Target, a DUF2007 domain-containing protein from Bacteroidota (possibly a single domain of it): MEPGWTLVYSTDKDFHAHVLQQMLNDNDIPVVLLNKKDSAYVILGEIELYVPSEFAVKAIHLLHNFDLSNETM

Starting design, an antibody Fv: VH: EVQLVESGPALVKPTQTLTLTCSFSGFSLSTKNVRVSWIRQPPGKALEWLALILTFAGKKYITYSSSLKTRLTISKDTSKSQVVLTMTNMDPVDTATYYCARLVIFIIRGYPYFSLWGRGTLVTVSS VL: QPVLTQPPSASGTPGQRVTISCSGSSSKFASYDVSWYQQVPGTAPKLLIYGDDERPSGVPDRFSGSKSATSASLAISGLQSEDEADYYCAAWVLVDTVSLVFGGGTKLTVL

Folding the sequences together gives this model.
């Protein structure tokens, strides 16, 4: 666990991790990726997205609103 | 009810810039998030993805085909509820039917796919 | 750039089961989400399968998808003459940037 950083999402999909990182960065939320997929157990590992703890609620809210916005199109 | 319609020139000369528009009916781009991609298909050949634009919370995410990225620009025209693709330096090998398609993408709850495709517009590049 | 390889053609007779394969060049293929599109000549592509094996509403259950670590398959059971079309697999990939890759397509002929 990294002090001052909060895990907000975990995925085994490169596409999802990349889109999320760009979206969070574009909303002025720093993101650190911890890519556990590059281990010998690629299908068992995931990509973890961390944000500074003060942004965690905003980040989670943006993630949920992103998915909900598909329903309004 | 929701429809995508491609429009643009049917004929373009080599070296010219192609401009295509994807128009939406059944909703407005100015009030909704946009998730649109362009795909082309040369006659008798495979589908080829070109570009994606996602808008969310007033921000844009744009990605291009790596082989074509220096020639492509995708943008949103909020005043006309349109997505615009430009492709520079057209060549006869770029002759293709060009499609716009709506991407459904759920980060938390699902998998990405193209739920809705336009009918396509044929662009011929010839002298 | 990852490549998705499909056989250029497949064939079957009405009532048979036909499979169309899609193999990836990348060691990361197991982590891709594969989708399948049907294209009747002269028309736009239509979604058949997403998320490797999910079938959207309105697609008959005789269409099914599956995936292994190195390949994906589209299966069509109870083959019908209207299934004669081109079939494409697709997957989102990340090299330097996010991109979508289509397979080369498979022309299915119903004999």
């Amino acid at each position: 666990m990294e002090p001052g950083w909060t895990l907000v999402y975990s995925t085994d999909k490169d596409f999802h991790a990349h889109v999320l990182q760009q979206m969070l960065n574009d909303n002025d939320i720093p993101v650190v990726l911890l890519n556990k997929k590059d281990s010998a157990y690629v299908i068992l590992g995931e990509i973890e997205l961390y944000v500074p703890s003060e942004f965690a609620v905003k980040a989670i809210h943006l993630l949920h609103n992103f998915d909900l916005s598909n329903e309004t199109m | 009810e929701v429809q995508l319609v491609e429009s643009g020139p049917a004929l373009v000369k080599p070296t010219q810039t192609l401009t295509l528009t994807c128009s939406f009916s059944g909703f407005s781009l100015s009030t909704k998030n946009v998730r649109v991609s362009w795909i082309r298909q040369p006659p008798g050949k495979a589908l080829e993805w070109l570009a994606l634009i996602l808008t969310f919370a007033g921000k844009k995410y744009i990605t291009y085909s790596s082989s074509l990225k220096t020639r492509l620009t995708i943008s949103k025209d909020t005043s006309k509820s349109q997505v615009v693709l430009t492709m520079t330096n057209m060549d006869p090998v770029d002759t293709a039917t060009y499609y716009c398609a709506r991407l459904v993408i759920f980060i938390i709850r699902g998998y990405p796919y193209f739920s809705l495709w336009g009918r396509g517009t044929l662009v011929t590049v010839s002298s | 750039q990852p490549v998705l390889t499909q056989p250029p053609s497949a064939s079957g007779t009405p009532g048979q089961r036909v499979t169309i394969s899609c193999s990836g060049s990348s060691s990361k293929f197991a982590s891709y989400d594969v989708s399948w599109y049907q294209q009747v000549p002269g028309t736009a592509p239509k979604l058949l399968i997403y998320g490797d094996d999910e079938r959207p509403s309105g697609v008959p259950d005789r269409f099914s998808g599956s995936k292994s670590a190195t390949s994906a398959s589209l299966a069509i059971s109870g083959l019908q003459s209207e299934d004669e079309a081109d079939y494409y697999c697709a997957a989102w990939v990340l090299v330097d940037t996010v991109s979508l890759v289509f397979g080369g397509g498979t022309k299915l002929t119903v004999l």

The site is mostly helical, spanning D14 to N27 and L62 to T72, with Y9 on a strand and a few loop residues such as K13 and M73. Binder residues carry H: (heavy) or L: (light), and target residues have no prefix. Numbering is sequential along each chain and follows no antibody scheme. All structures and outcomes here are computed, and none is measured. The starting design, which has no reliable pose on the target, is the first working design.

## Design 1

The mutation A to L at position H:57, in CDR-H2, is predicted to be neutral. The leucine only grazes N27 and L62, probably burying too little surface to matter. It is not kept.

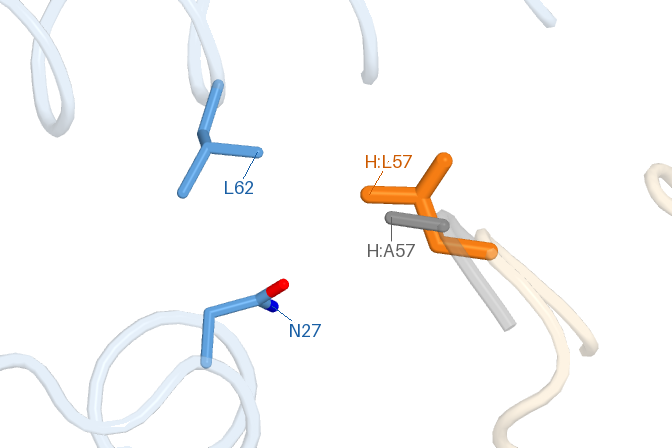
A to L at H:57 near N27 and L62, with the old side chain gray, the new one orange and target residues blue. Each close-up shows one of several predicted models, with close polar atoms joined by dashes; the text counts only contacts that most of the models share.

## Design 2

This design combines I to P at H:108 and P to N at H:112 in CDR-H3 with A to E at L:30 and D to K at L:33 in CDR-L1. The set is computed to be unfavorable and is dropped. With no reliable pose before or after, contacts cannot explain the result.

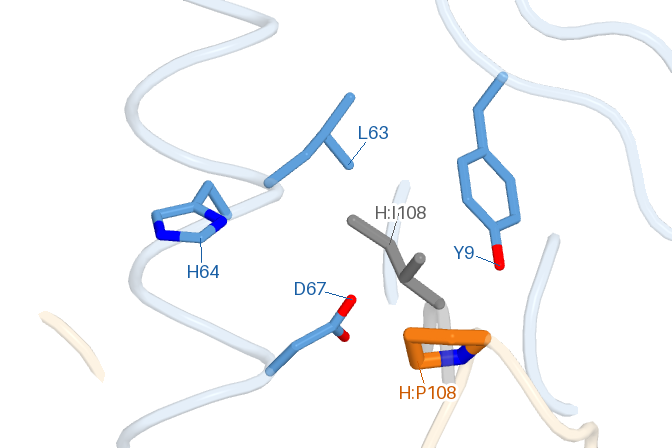
I to P at H:108, with Y9, L63, H64 and D67.

## Design 3

With F to S at H:56 (CDR-H2), R to Q at H:102 and I to V at H:108 (CDR-H3), and W to L at L:92 (CDR-L3), the modelled interface deteriorates. The set removes aromatic surface and a charge, but the pose remains uncertain and no single mutation can be blamed. None is kept.

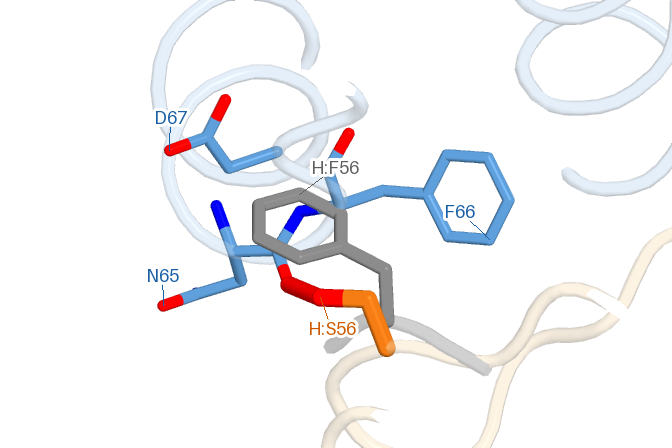
F to S at H:56, with N65, F66 and D67, the old binder laid onto the new pose.

## Design 4

Changing F to H at position H:106, in CDR-H3, is predicted to be deleterious. The ring becomes smaller and more polar, but neither model places the binder well enough to show why that matters. The working design stands.

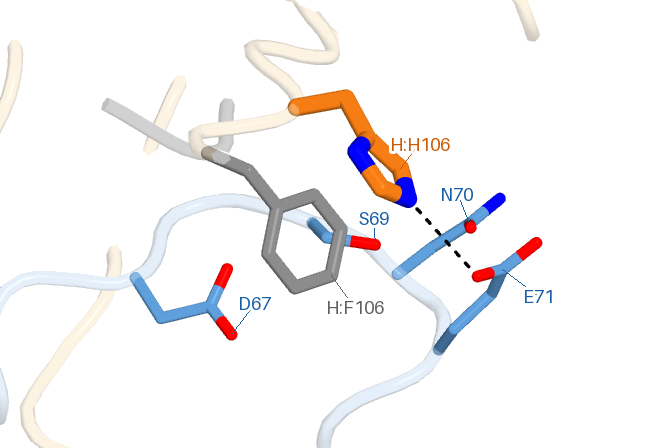
F to H at H:106, with D67, S69, N70 and E71.

## Design 5

On its own, I to V at position H:108 is predicted to be neutral. Trimming a methyl group leaves the pose unresolved, and isoleucine stays.

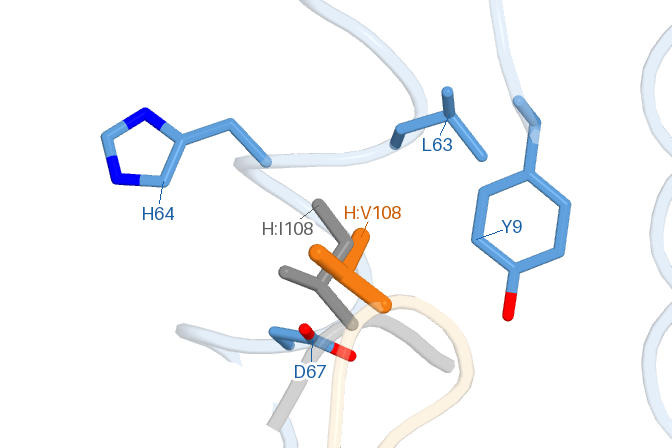
I to V at H:108, with Y9, L63, H64 and D67.

## Design 6

The mutation F to L at position H:56 is computed to be unfavorable and is discarded. Leucine is also hydrophobic, so the ring's size or flatness may matter, though there is no dependable pose to confirm this.

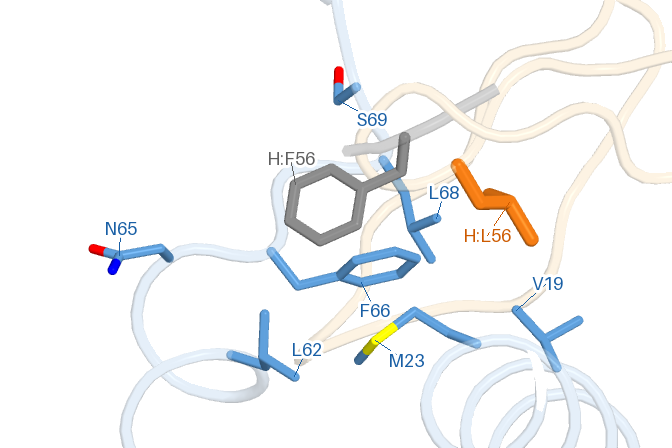
F to L at H:56, with V19, M23, L62, N65, F66, L68 and S69.

## Design 7

With P to V at position H:112, in CDR-H3, the modelled interface improves. A defined pose emerges, with the valine resting against F15 and H16. Its branched nonpolar side chain suits these rings, and removing proline may also free the loop backbone to fit the target. This becomes the working design.

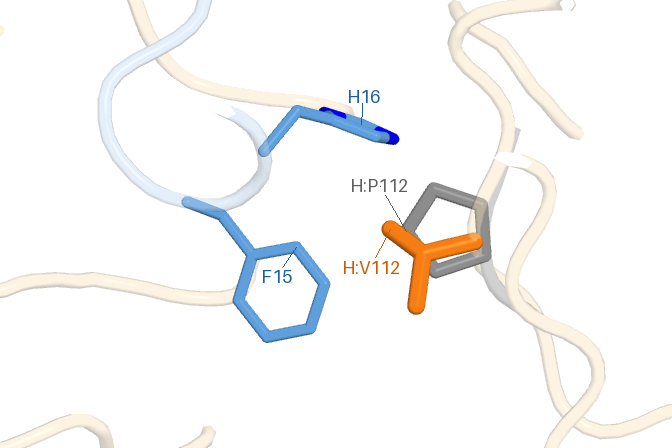
P to V at H:112, with F15 and H16.

## Design 8

Replacing F with V at position H:56 is predicted to be strongly deleterious. In the working design the phenylalanine lies against M23, N65 and F66, whereas with valine the binder has no reliable pose. Since leucine also fares poorly, this largely nonpolar patch appears to need a broad ring. Phenylalanine stays.

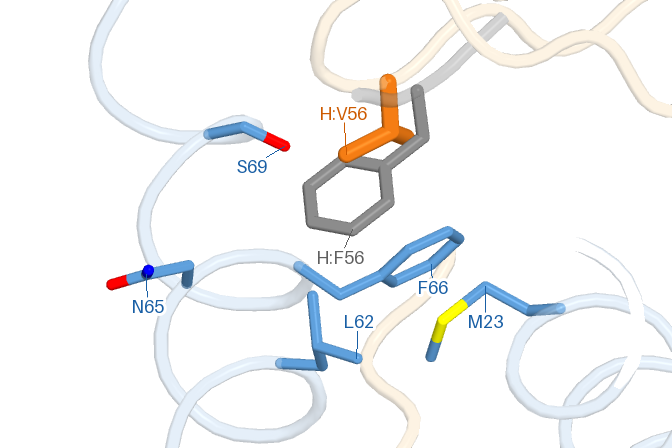
F to V at H:56, with M23, L62, N65, F66 and S69.

## Design 9

The mutation I to F at position H:108 is computed to be strongly favorable. Like isoleucine, phenylalanine contacts L63, H64 and D67 and makes a backbone hydrogen bond to D67, but it also reaches Y9. The larger ring plausibly covers this surface more fully.

The rest of the interface shifts too. H:Y61 gains packing with H18 and V19, and H:R102 with E71, while H:V2 leaves M73, H:F106 leaves D67 and H:N33 loses its hydrogen bond to S69. The mutation is carried forward.

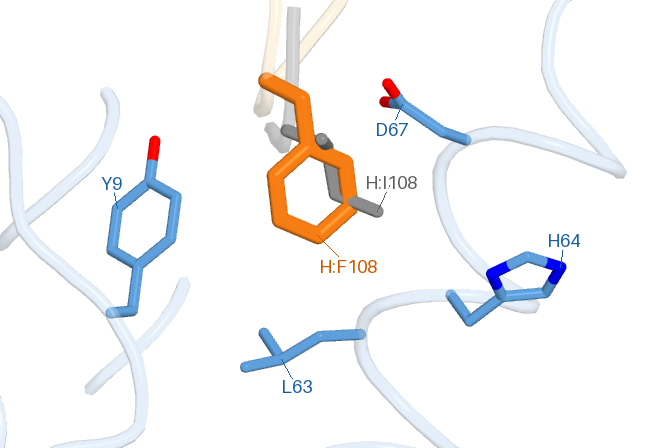
I to F at H:108, with Y9, L63, H64 and D67.

## Design 10

Here L to M at H:29 and N to G at H:33 (CDR-H1) accompany L to F at H:52 and Y to F at H:61 (CDR-H2). The modelled interface deteriorates sharply, and the set is dropped.

Without its hydroxyl, H:61 loses the hydrogen bond to H18 and moves from H18, V19 and Q22 to Q22 and M23. H:52 still meets F15, H:33 loses a marginal contact with S69, and H:29 makes no consistent contact either way. Despite some new packing elsewhere, H:L103 leaves F15, H:F108 leaves Y9 and H:F106 loses its backbone hydrogen bond to H16. The missing hydroxyl is a plausible contributor, but is not tested alone.

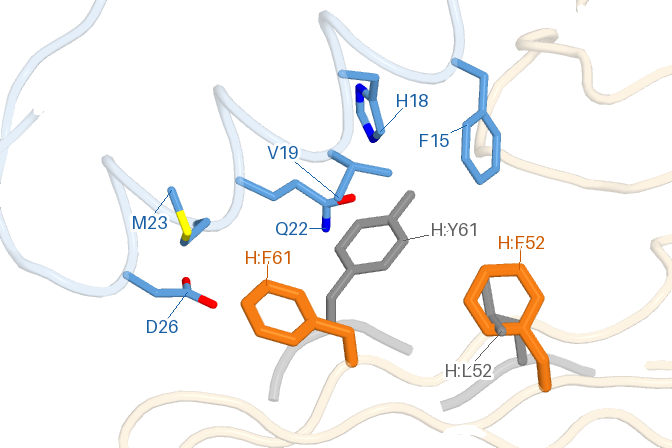
Y to F at H:61 and L to F at H:52, with F15, H18, V19, Q22, M23 and D26.

## Design 11

Changing L to N at position L:94, in CDR-L3, is predicted to be deleterious. Leucine lies against D14 and H18. Asparagine keeps only H18 and hydrogen-bonds to it, while H:Y61 loses its own bond and packing there and H:L103 leaves F15. The new bond seems to displace a better arrangement, so leucine stays.

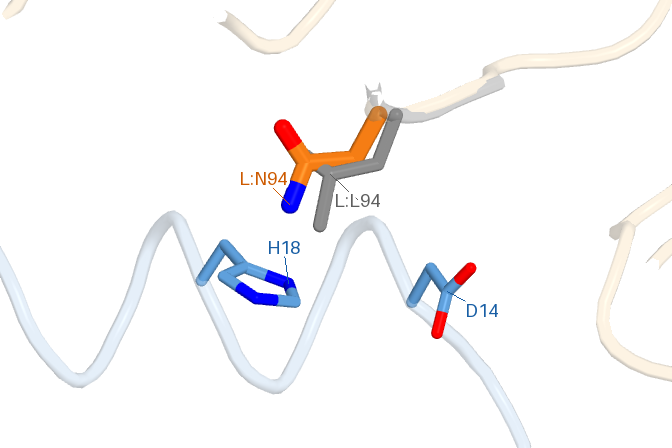
L to N at L:94, with D14 and H18.

## Design 12

The mutation I to V at position H:107, in CDR-H3, is predicted to be beneficial. Valine keeps the backbone hydrogen bonds to Y9 and D67 and the packing with Y9, L20, F66 and D67, but gives up H16 and L63. H:R35 shifts from N70 to S69, and H:R102 loses its salt bridge and packing with E71. These losses do not explain the gain, though the smaller side chain may sit with less strain. This is the new working design.

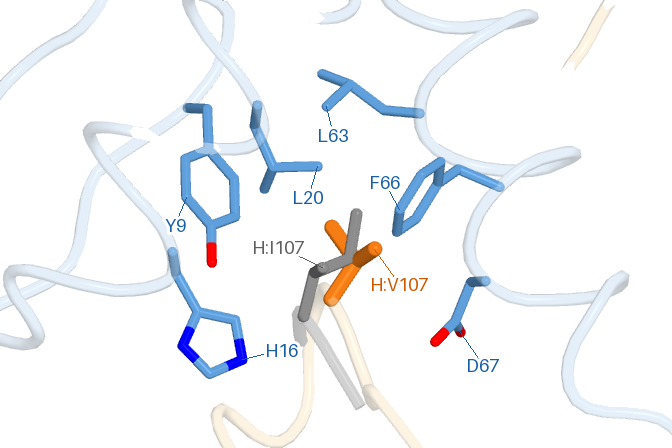
I to V at H:107, with Y9, H16, L20, L63, F66 and D67.

## Design 13

This design brings together L to Q at H:29 (CDR-H1), L to I at H:54 (CDR-H2), and F to A at H:106 and R to E at H:109 (CDR-H3). The modelled interface improves, and the whole set is carried forward.

H:54 exchanges a slight contact with V19 for packing against F66, a good match for isoleucine. H:106 keeps its backbone hydrogen bond to H16 without the ring. However, H:29 no longer brushes M73, H:F108 leaves Y9, and H:109, previously without a consistent contact, now puts a negative charge near D67. The gain belongs to the set and may come despite that repulsion.

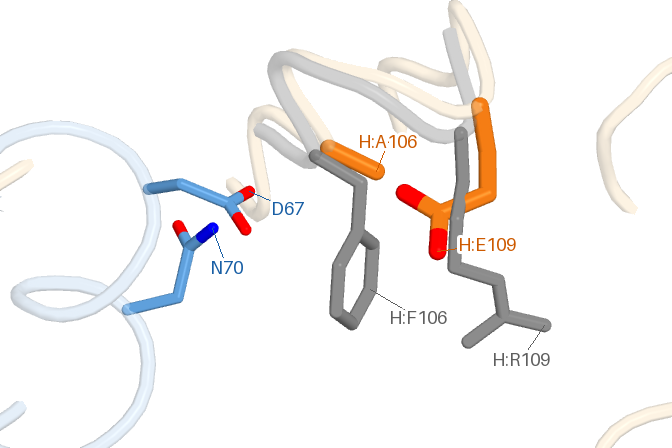
F to A at H:106 and R to E at H:109, with D67 and N70.

## Design 14

The combination of K to T at H:59 (CDR-H2) with R to F at H:102, A to T at H:106 and F to Y at H:108 (CDR-H3) is predicted to be neutral. H:59 still meets D26, H:106 still bonds to H16, and H:108 keeps H64 and D67 but loses L63. H:102 and H:F27 move from M73 to E71, to which H:S28 now hydrogen-bonds. H:R35 loses packing with S69, and H:E109 is no longer close to D67. Gains and losses appear to cancel, and the set is not kept.

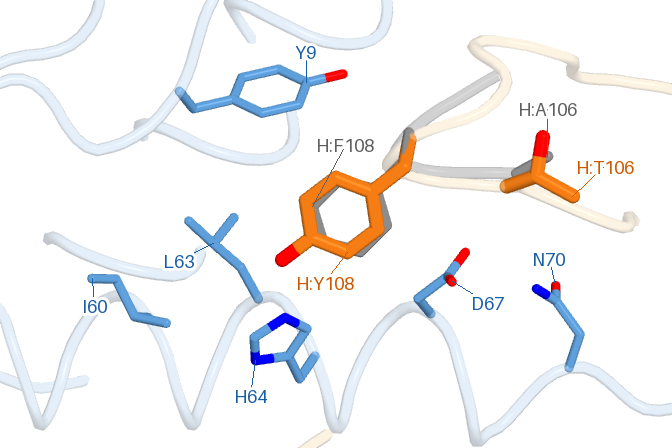
F to Y at H:108 and A to T at H:106, with Y9, I60, L63, H64, D67 and N70.

## Design 15

With V to R at position H:104, in CDR-H3, the modelled interface is essentially unchanged. Valine only skims N70, whereas arginine lies against it and forms a salt bridge with E71. The cost of desolvating and ordering these charged side chains may offset the pairing. Valine stays.

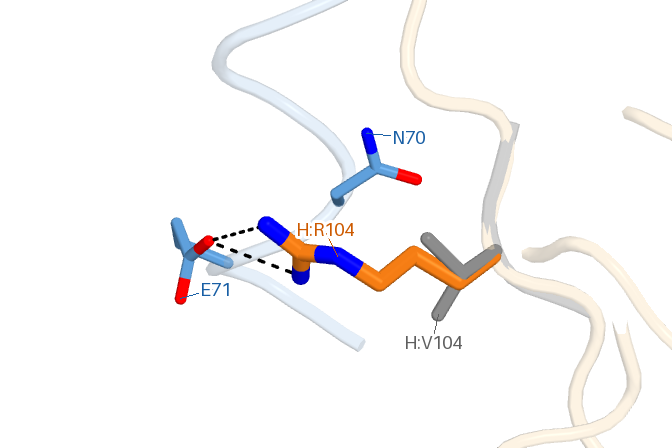
V to R at H:104, with N70 and E71.

## The resulting binder

Design 13, which includes the mutations of designs 7, 9 and 12, is the best overall. Its predicted interface is confident and far more favorable than that of the start.

Final sequence: VH: EVQLVESGPALVKPTQTLTLTCSFSGFSQSTKNVRVSWIRQPPGKALEWLALIITFAGKKYITYSSSLKTRLTISKDTSKSQVVLTMTNMDPVDTATYYCARLVIAVFEGYVYFSLWGRGTLVTVSS VL: QPVLTQPPSASGTPGQRVTISCSGSSSKFASYDVSWYQQVPGTAPKLLIYGDDERPSGVPDRFSGSKSATSASLAISGLQSEDEADYYCAAWVLVDTVSLVFGGGTKLTVL

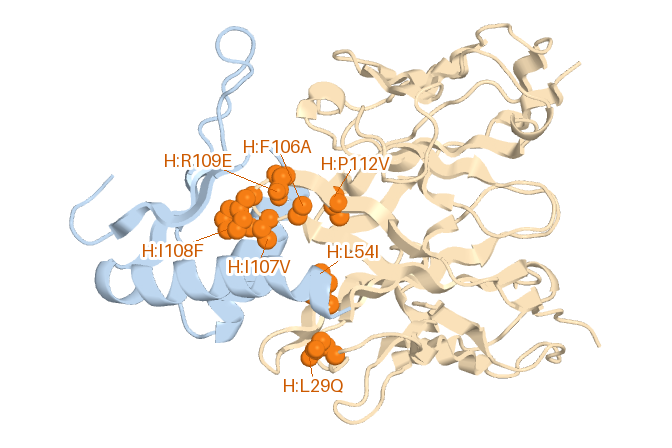
The whole final complex, with the target pale blue, the binder pale orange and side chains that differ from the start as orange spheres.

## What the predictions favor

The predictions favor nonpolar packing around F15 and F66, with CDR-H3 held by backbone hydrogen bonds to Y9, H16, D67 and N70. The best-supported choices are valine at H:112 against F15 and H16, valine at H:107 against Y9, L20 and F66, and phenylalanine at H:108 over L63, H64 and D67. They also favor phenylalanine at H:56 across M23 and F66, and leucine at L:94 beside H18.

Less direct evidence supports tyrosine at H:61, hydrogen-bonded to H18, and isoleucine at H:54 against F66. In the final model, H:I105, L:W92 and L:V98 further enclose F15, while H:R35 hydrogen-bonds to S69 and N70 and L:K28 pairs with D14.

The models argue against smaller aliphatic residues at H:56, proline at H:112 and a polar residue at L:94 that competes for H18. An added salt bridge to E71 brings no predicted gain, so side-chain fit appears to matter more here than extra polar contacts.